# Shaping a nanobody interface against a RidA family protein

The target was a RidA family protein from Paracoccaceae: MTKTMNPKIETYSSNRPWEVTHRHSRGVSYGGIFETCLTSPSNPDGTIIGKGDLYAQTVRCYEIILETMKTAGYTPEDLVRCDVWLLDTAQYEIAARAHRDMVPETIRPVLSFIGCANFWHPDILVEVSVRAFR

The starting nanobody, numbered sequentially like the target, was: QVQLQESGGGLVQAGGSLRLSCAASGIISRVRKMAWYRQTPGKQRERIAIIYPVDYAKYVDSVKGRFTISRDDAKNTMYLQMNSLIPEDTAVYYCNLIVYSSIPRREFWGRGTQVTVSS

A model of the two together, with the target as the first chain:
């Protein structure tokens, strides 16, 4: 957990290289709210997993997010919003299945699937951001 | 084909502890839900503990604080640590595994192990 100069904001890392290079956090919390930026389906060394495999990539995005939430003291049941950005929205059902598999069946966060033109790495098919509240 | 085998059941005095194990044979995807159920004669199986992806565990109120679900991926084994046992915990305990890697999802059950808690 990394503190900012504003003591009301807590920051959290997933230990990916770009968090240092671009001076950003995986997640932040403030006032009971936790949120992430878009999270790529990466290994800790920054390589992208699951080339050509939307399901595996979506699962990895959720793994990184859920681990960061756990570090921040949030549980999956605190999720209120999941935004899933896709290279190919015609494939959204595959990402939706990964969402259902990774979160408890007892919660109903808002869930959106959004199309985009490109990601920062040619192998990325999906990125996910979330918001949680406790 | 995944097969589940429970062990660690038996007779124990009230206040005692047992650790149940559920060994899985076969390949287990990391995307799965794992649970322990128990059943007394004449009643439906009750899910008493579940562990969701990224190690998020939940329990029914009657065992919360006394039982802990965990897993060891290197051994393909799930555990239920049962402390402060009471006679009401007497039941057959079953492990349950749901694997998500394609459609349809696959669900597996163990054969059960008897736990008997004497007063």

All structures and outcomes here were computed rather than measured, with each effect judged from a predicted interface.

## CDR2 aromatics and the CDR3 loop

The first candidate carried the binder replacement Y56F, which was computed to be about neutral. In CDR2, Y56 had rested against target T75, P76, E77 and P104, and phenylalanine kept those contacts. The hydroxyl therefore seemed to add little to the ring. The starting sequence remained the working design.

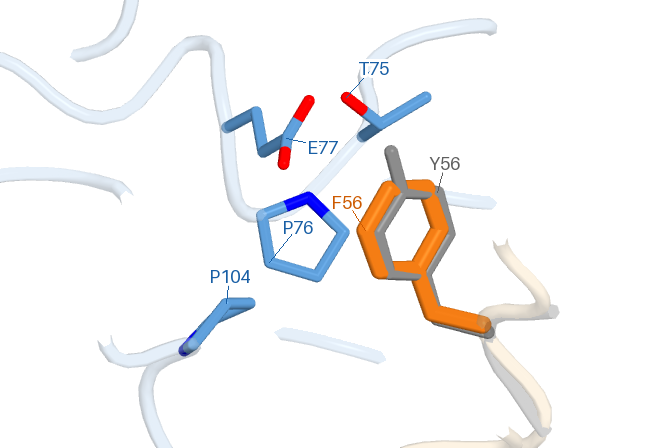
Y56F beside target T75, P76, E77 and P104, with the old side chain gray, the new one orange and target residues blue. In every panel, a dashed line is a polar contact in that particular model; the text follows the consensus of the predictions, so the two can differ.

I103K, in CDR3, was computed to be favorable and entered the working design. Isoleucine had packed against target R97, whereas lysine only grazed it. Elsewhere, binder V31 gained contact with target M102, binder S102 met target Y55, and binder S101 formed a backbone hydrogen bond to target R97. The benefit probably came from the loops settling differently, since lysine itself did little at the interface.

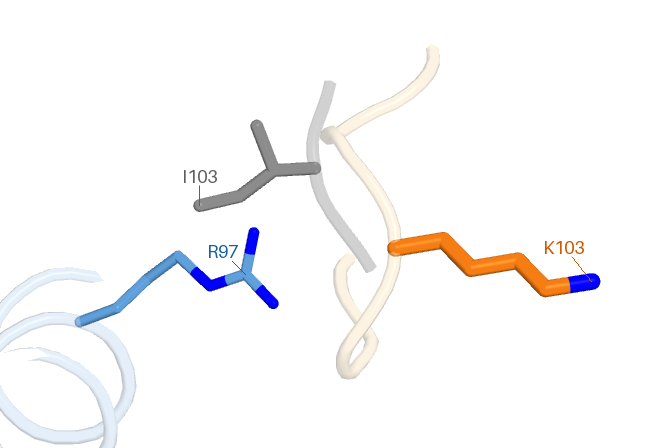
I103K with target R97.

Y52N, in CDR2, was computed to be strongly unfavorable. The tyrosine had lain against target P104 and E105 and hydrogen-bonded to the latter. With asparagine, the binder could not be placed reliably. This shorter side chain can donate a hydrogen bond, but presumably lacked the reach and broad surface of the ring.

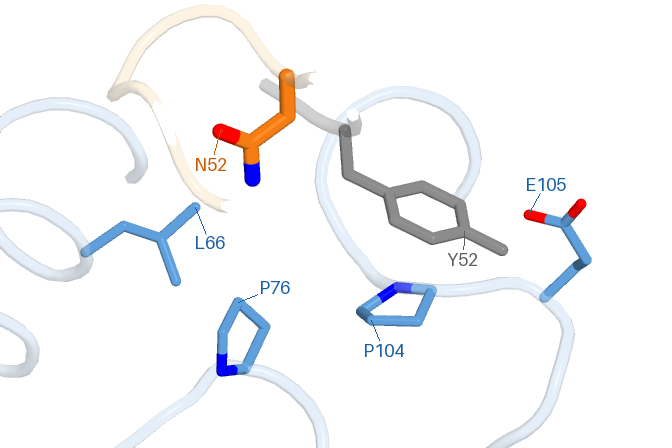
Y52N with target L66, P76, P104 and E105.

The prediction for Y52F was unfavorable, though less severely. Phenylalanine still covered target P104 but lost both the packing and the hydrogen bond with target E105. The hydroxyl thus appeared to matter at binder position 52, where it had an acidic partner, more than at position 56.

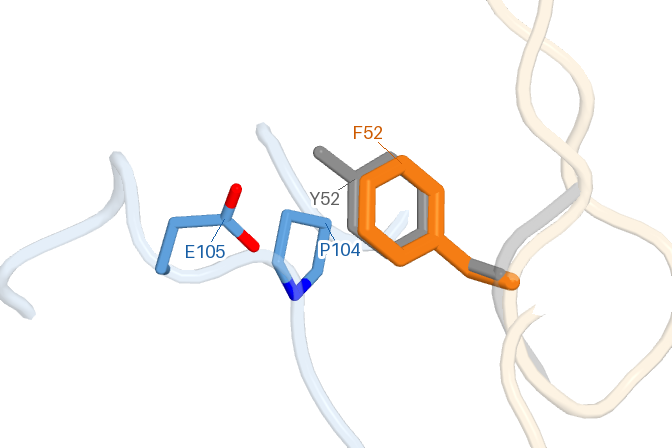
Y52F with target P104 and E105.

Together, the CDR3 replacements P104S and R105T were computed to be favorable, and both were kept. The binder's proline had only brushed target R97, and neither its arginine nor the two new residues held a steady contact. Binder Y52 stopped packing against target E105 but retained its hydrogen bond. These contacts did not explain the gain.

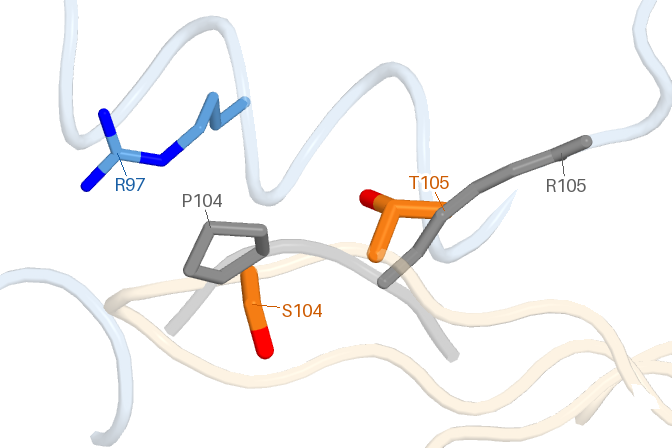
P104S and R105T with target R97.

Combining Y100F with S101T made no appreciable computed difference, so neither was retained. Phenylalanine lay against target D101 as tyrosine had. Binder S101 had been in marginal contact with target Y55 and D101, while threonine made a backbone hydrogen bond to target R97, with no evident net benefit.

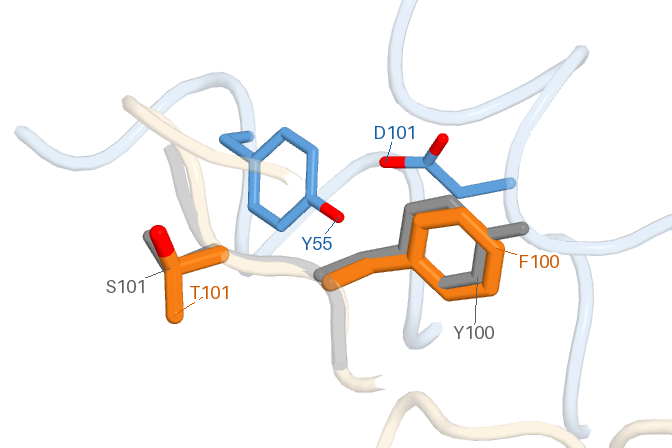
Y100F and S101T with target Y55 and D101.

## Around the target's acidic residues

A candidate with Y52K and K58G was computed to be strongly unfavorable. It had no dependable binding geometry. The pair removed both the ring that engaged target P104 and E105 and the lysine that formed a salt bridge with target E77. A new positive charge at position 52 apparently could not compensate, although the two effects were not separable.

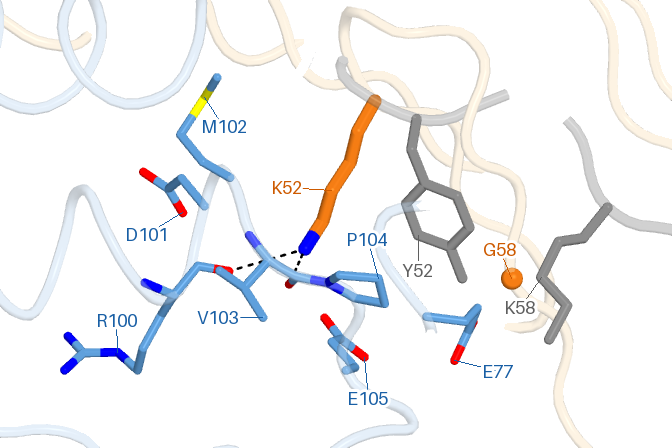
Y52K and K58G with target E77 and the stretch from R100 to E105.

K33Y with Y52L also came out as strongly unfavorable in the computation. Binder K33, in CDR1, had formed a salt bridge with target E105, the hydrogen-bond partner of binder Y52. Tyrosine carries no positive charge and the leucine side chain has no donor, which may be why the complex could not be modelled with confidence.

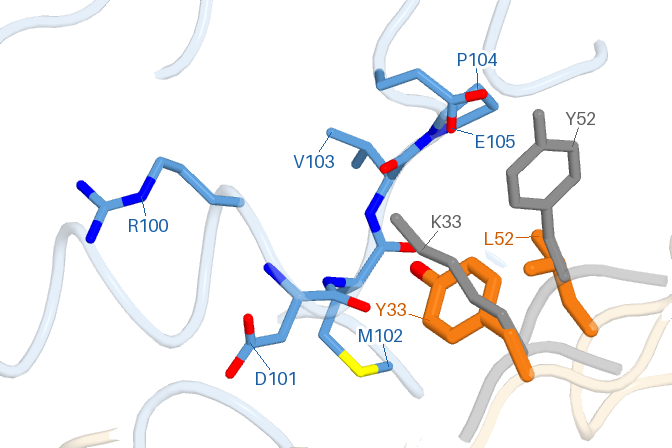
K33Y and Y52L laid onto the earlier design's pose, with target R100 through E105.

For Y100R, the computed effect was strongly unfavorable. Arginine preserved the tyrosine's packing against target D101, added a salt bridge to it and reached target Y55. Binder Y52 regained packing with target E105, while binder V31 lost target M102. The contacts did not readily account for so large a penalty, and they showed that a new salt bridge need not improve a design.

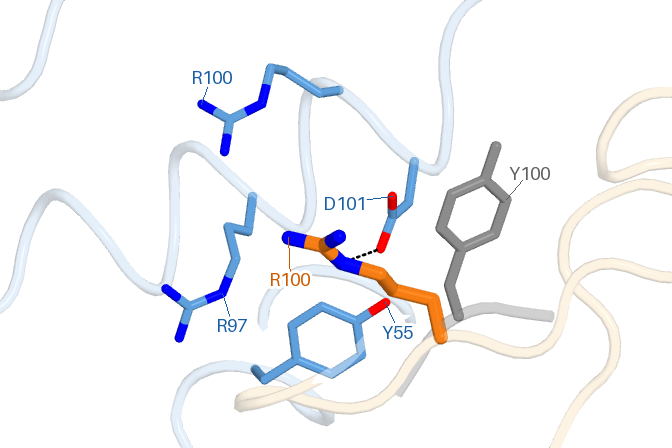
Y100R with target Y55, R97, R100 and D101.

P53E, in CDR2, was computed to be highly unfavorable. Proline had sat against target M102, and the glutamate candidate found no reliable placement. A charged group is a poor partner for methionine, and losing proline may also have loosened the loop.

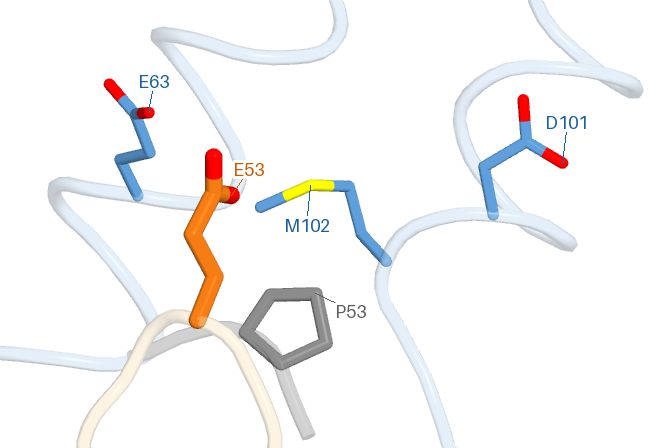
P53E laid onto the earlier design's pose, with target E63, D101 and M102.

Pairing K33R with Y52K gave a strongly unfavorable prediction. Both original residues had engaged target E105, and both new ones could in principle pair with a glutamate, yet the binder's position became uncertain. Complementary charge seemed an inadequate substitute for a ring on target P104 with a hydroxyl suitably placed.

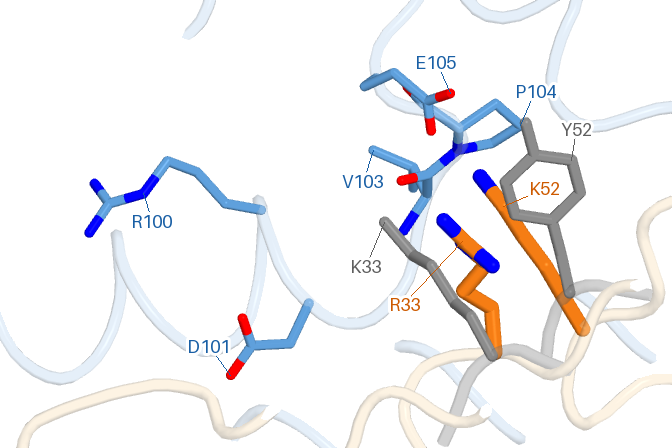
K33R and Y52K laid onto the earlier design's pose, with target R100, D101, V103, P104 and E105.

## Packing around target L66 and M102

P53W and Y100W were jointly computed to be strongly unfavorable. Binder W53 extended beyond the proline's partner, target M102, to E63, L66 and E67, while binder W100 added target Y55 and M102 to the existing D101 contact. Other contacts shifted too: binder R30 gained a salt bridge with target E67, binder V54 traded that residue for target P76, and binder Y56 hydrogen-bonded to target E77. The bulky rings may have pushed the binder out of a better fit despite touching more of the target.

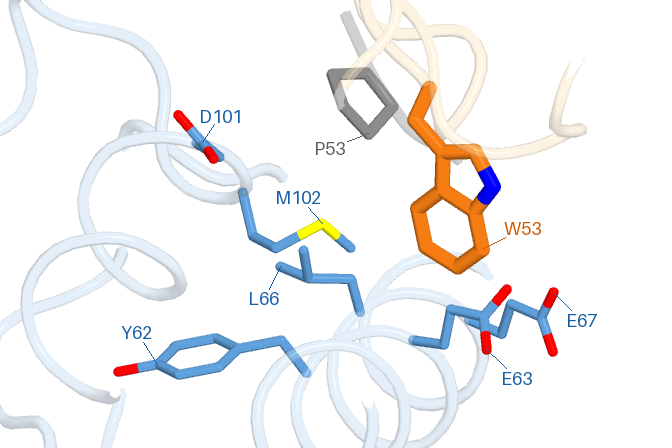
P53W with target Y62, E63, L66, E67, D101 and M102.

The computed outcome of P53I with V54A was unfavorable. Isoleucine kept target M102 and added L66, whereas alanine kept target L66 but lost the valine's contact with E67. Binder V31 also parted from target M102, and binder Y52 regained packing with target E105. Nonpolar character alone seemed insufficient here, suggesting that shape mattered as well.

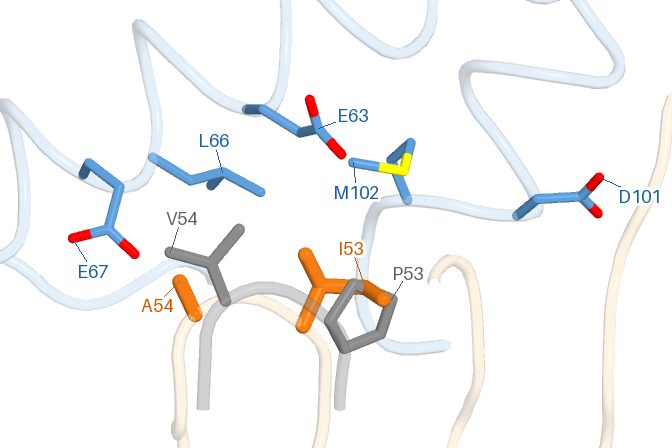
P53I and V54A with target E63, L66, E67, D101 and M102.

Y56R together with S102V was computed to be very unfavorable. Binder Y56 had covered target T75, P76, E77 and P104, and binder S102 had touched target Y55, but no trustworthy arrangement emerged for the candidate. Given the earlier tolerance of phenylalanine, loss of the ring was a plausible cause, though the valine could also have contributed.

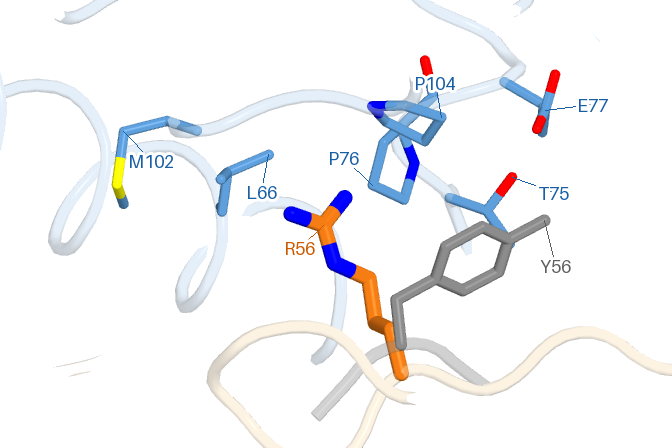
Y56R laid onto the earlier design's pose, with target L66, T75, P76, E77, M102 and P104.

## Along the target from R97 to E105

Y100G and R106N, both in CDR3, were computed to be favorable and joined the working design. Glycine gave up the tyrosine's packing against target D101, only skimming it and Y55, and position 106 had no stable contact before or after. Binder K33 now packed against target D101 and hydrogen-bonded to the backbone of target R100. Binder S102 exchanged packing with target Y55 for a hydrogen bond to target D53. Removing the ring may have made room for these interactions, but neither replacement was tested alone.

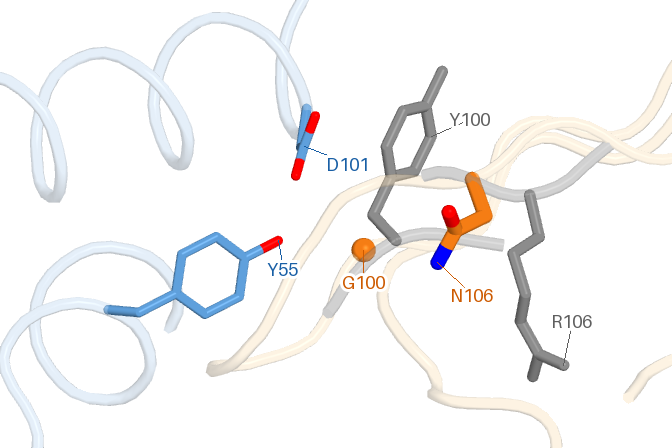
Y100G and R106N with target Y55 and D101.

S104F was computed to be unfavorable. In the working design, binder S104 had come to form a backbone hydrogen bond with target R97, which phenylalanine hardly touched. A small polar residue probably suited this loop conformation better.

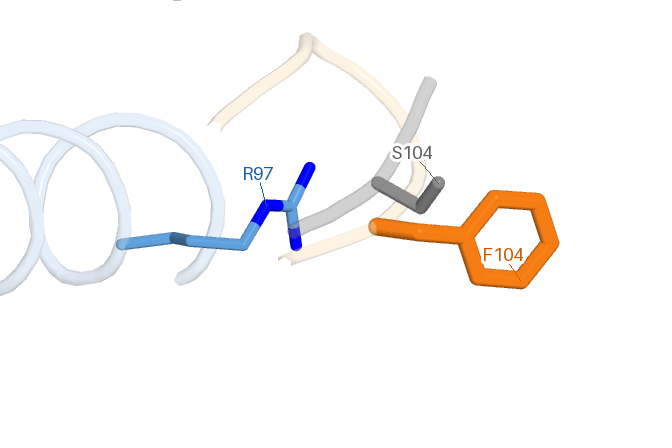
S104F with target R97.

When Y52M and S104F were combined, the prediction was strongly unfavorable. Methionine still reached target P104 but lost the hydrogen bond to target E105. Binder position 104 again lost its bond to target R97, as did binder S101, and binder S102 lost its bond to target D53. Since S104F alone had cost less, Y52M likely added to the penalty.

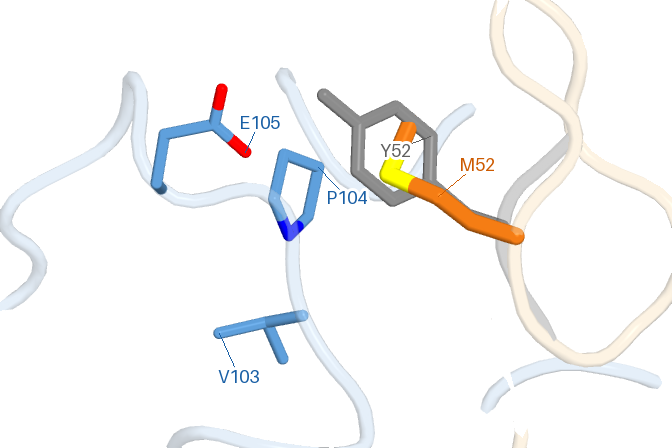
Y52M with target V103, P104 and E105.

## The interface as a whole

The best design carried Y100G, I103K, P104S, R105T and R106N, and was computed to be far more favorable than the start, with a confidently predicted interface. Its sequence was: QVQLQESGGGLVQAGGSLRLSCAASGIISRVRKMAWYRQTPGKQRERIAIIYPVDYAKYVDSVKGRFTISRDDAKNTMYLQMNSLIPEDTAVYYCNLIVGSSKSTNEFWGRGTQVTVSS

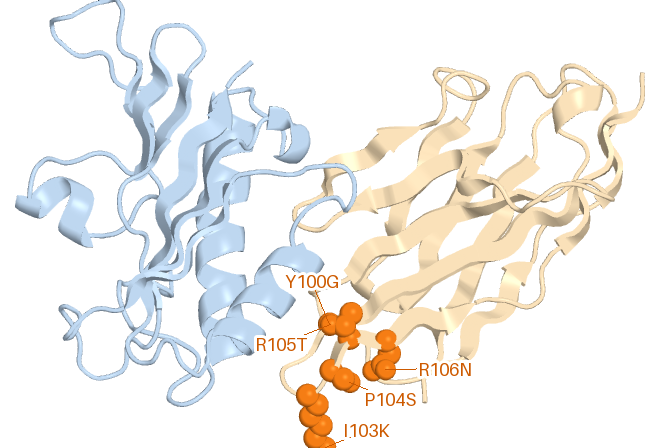
The final complex, with the target pale blue, the binder pale orange and side chains that differ from the start as orange spheres.

The predictions favored a binder anchored through CDR2. Position 52 called for tyrosine, with its ring on target P104 and its hydroxyl at target E105, while position 56 accepted either tyrosine or phenylalanine. Compact, nonpolar P53 and V54 suited the surface around target M102 and L66, and binder V31 covered target V59 and M102. Binder R30, R47 and K58 paired with target E63, E105 and E77, respectively, and binder K33 bonded to the target backbone at R100 and V103, although none of these basic residues was varied alone.

In CDR3, the predictions favored mostly small residues: glycine at 100, obtained alongside N106, and serine or threonine at 101, 102, 104 and 105, which hydrogen-bonded to target D53, R97 and D101, often through backbone atoms. They argued against replacing binder Y52, placing glutamate at 53, arginine at 100 or phenylalanine at 104, or filling both 53 and 100 with tryptophan.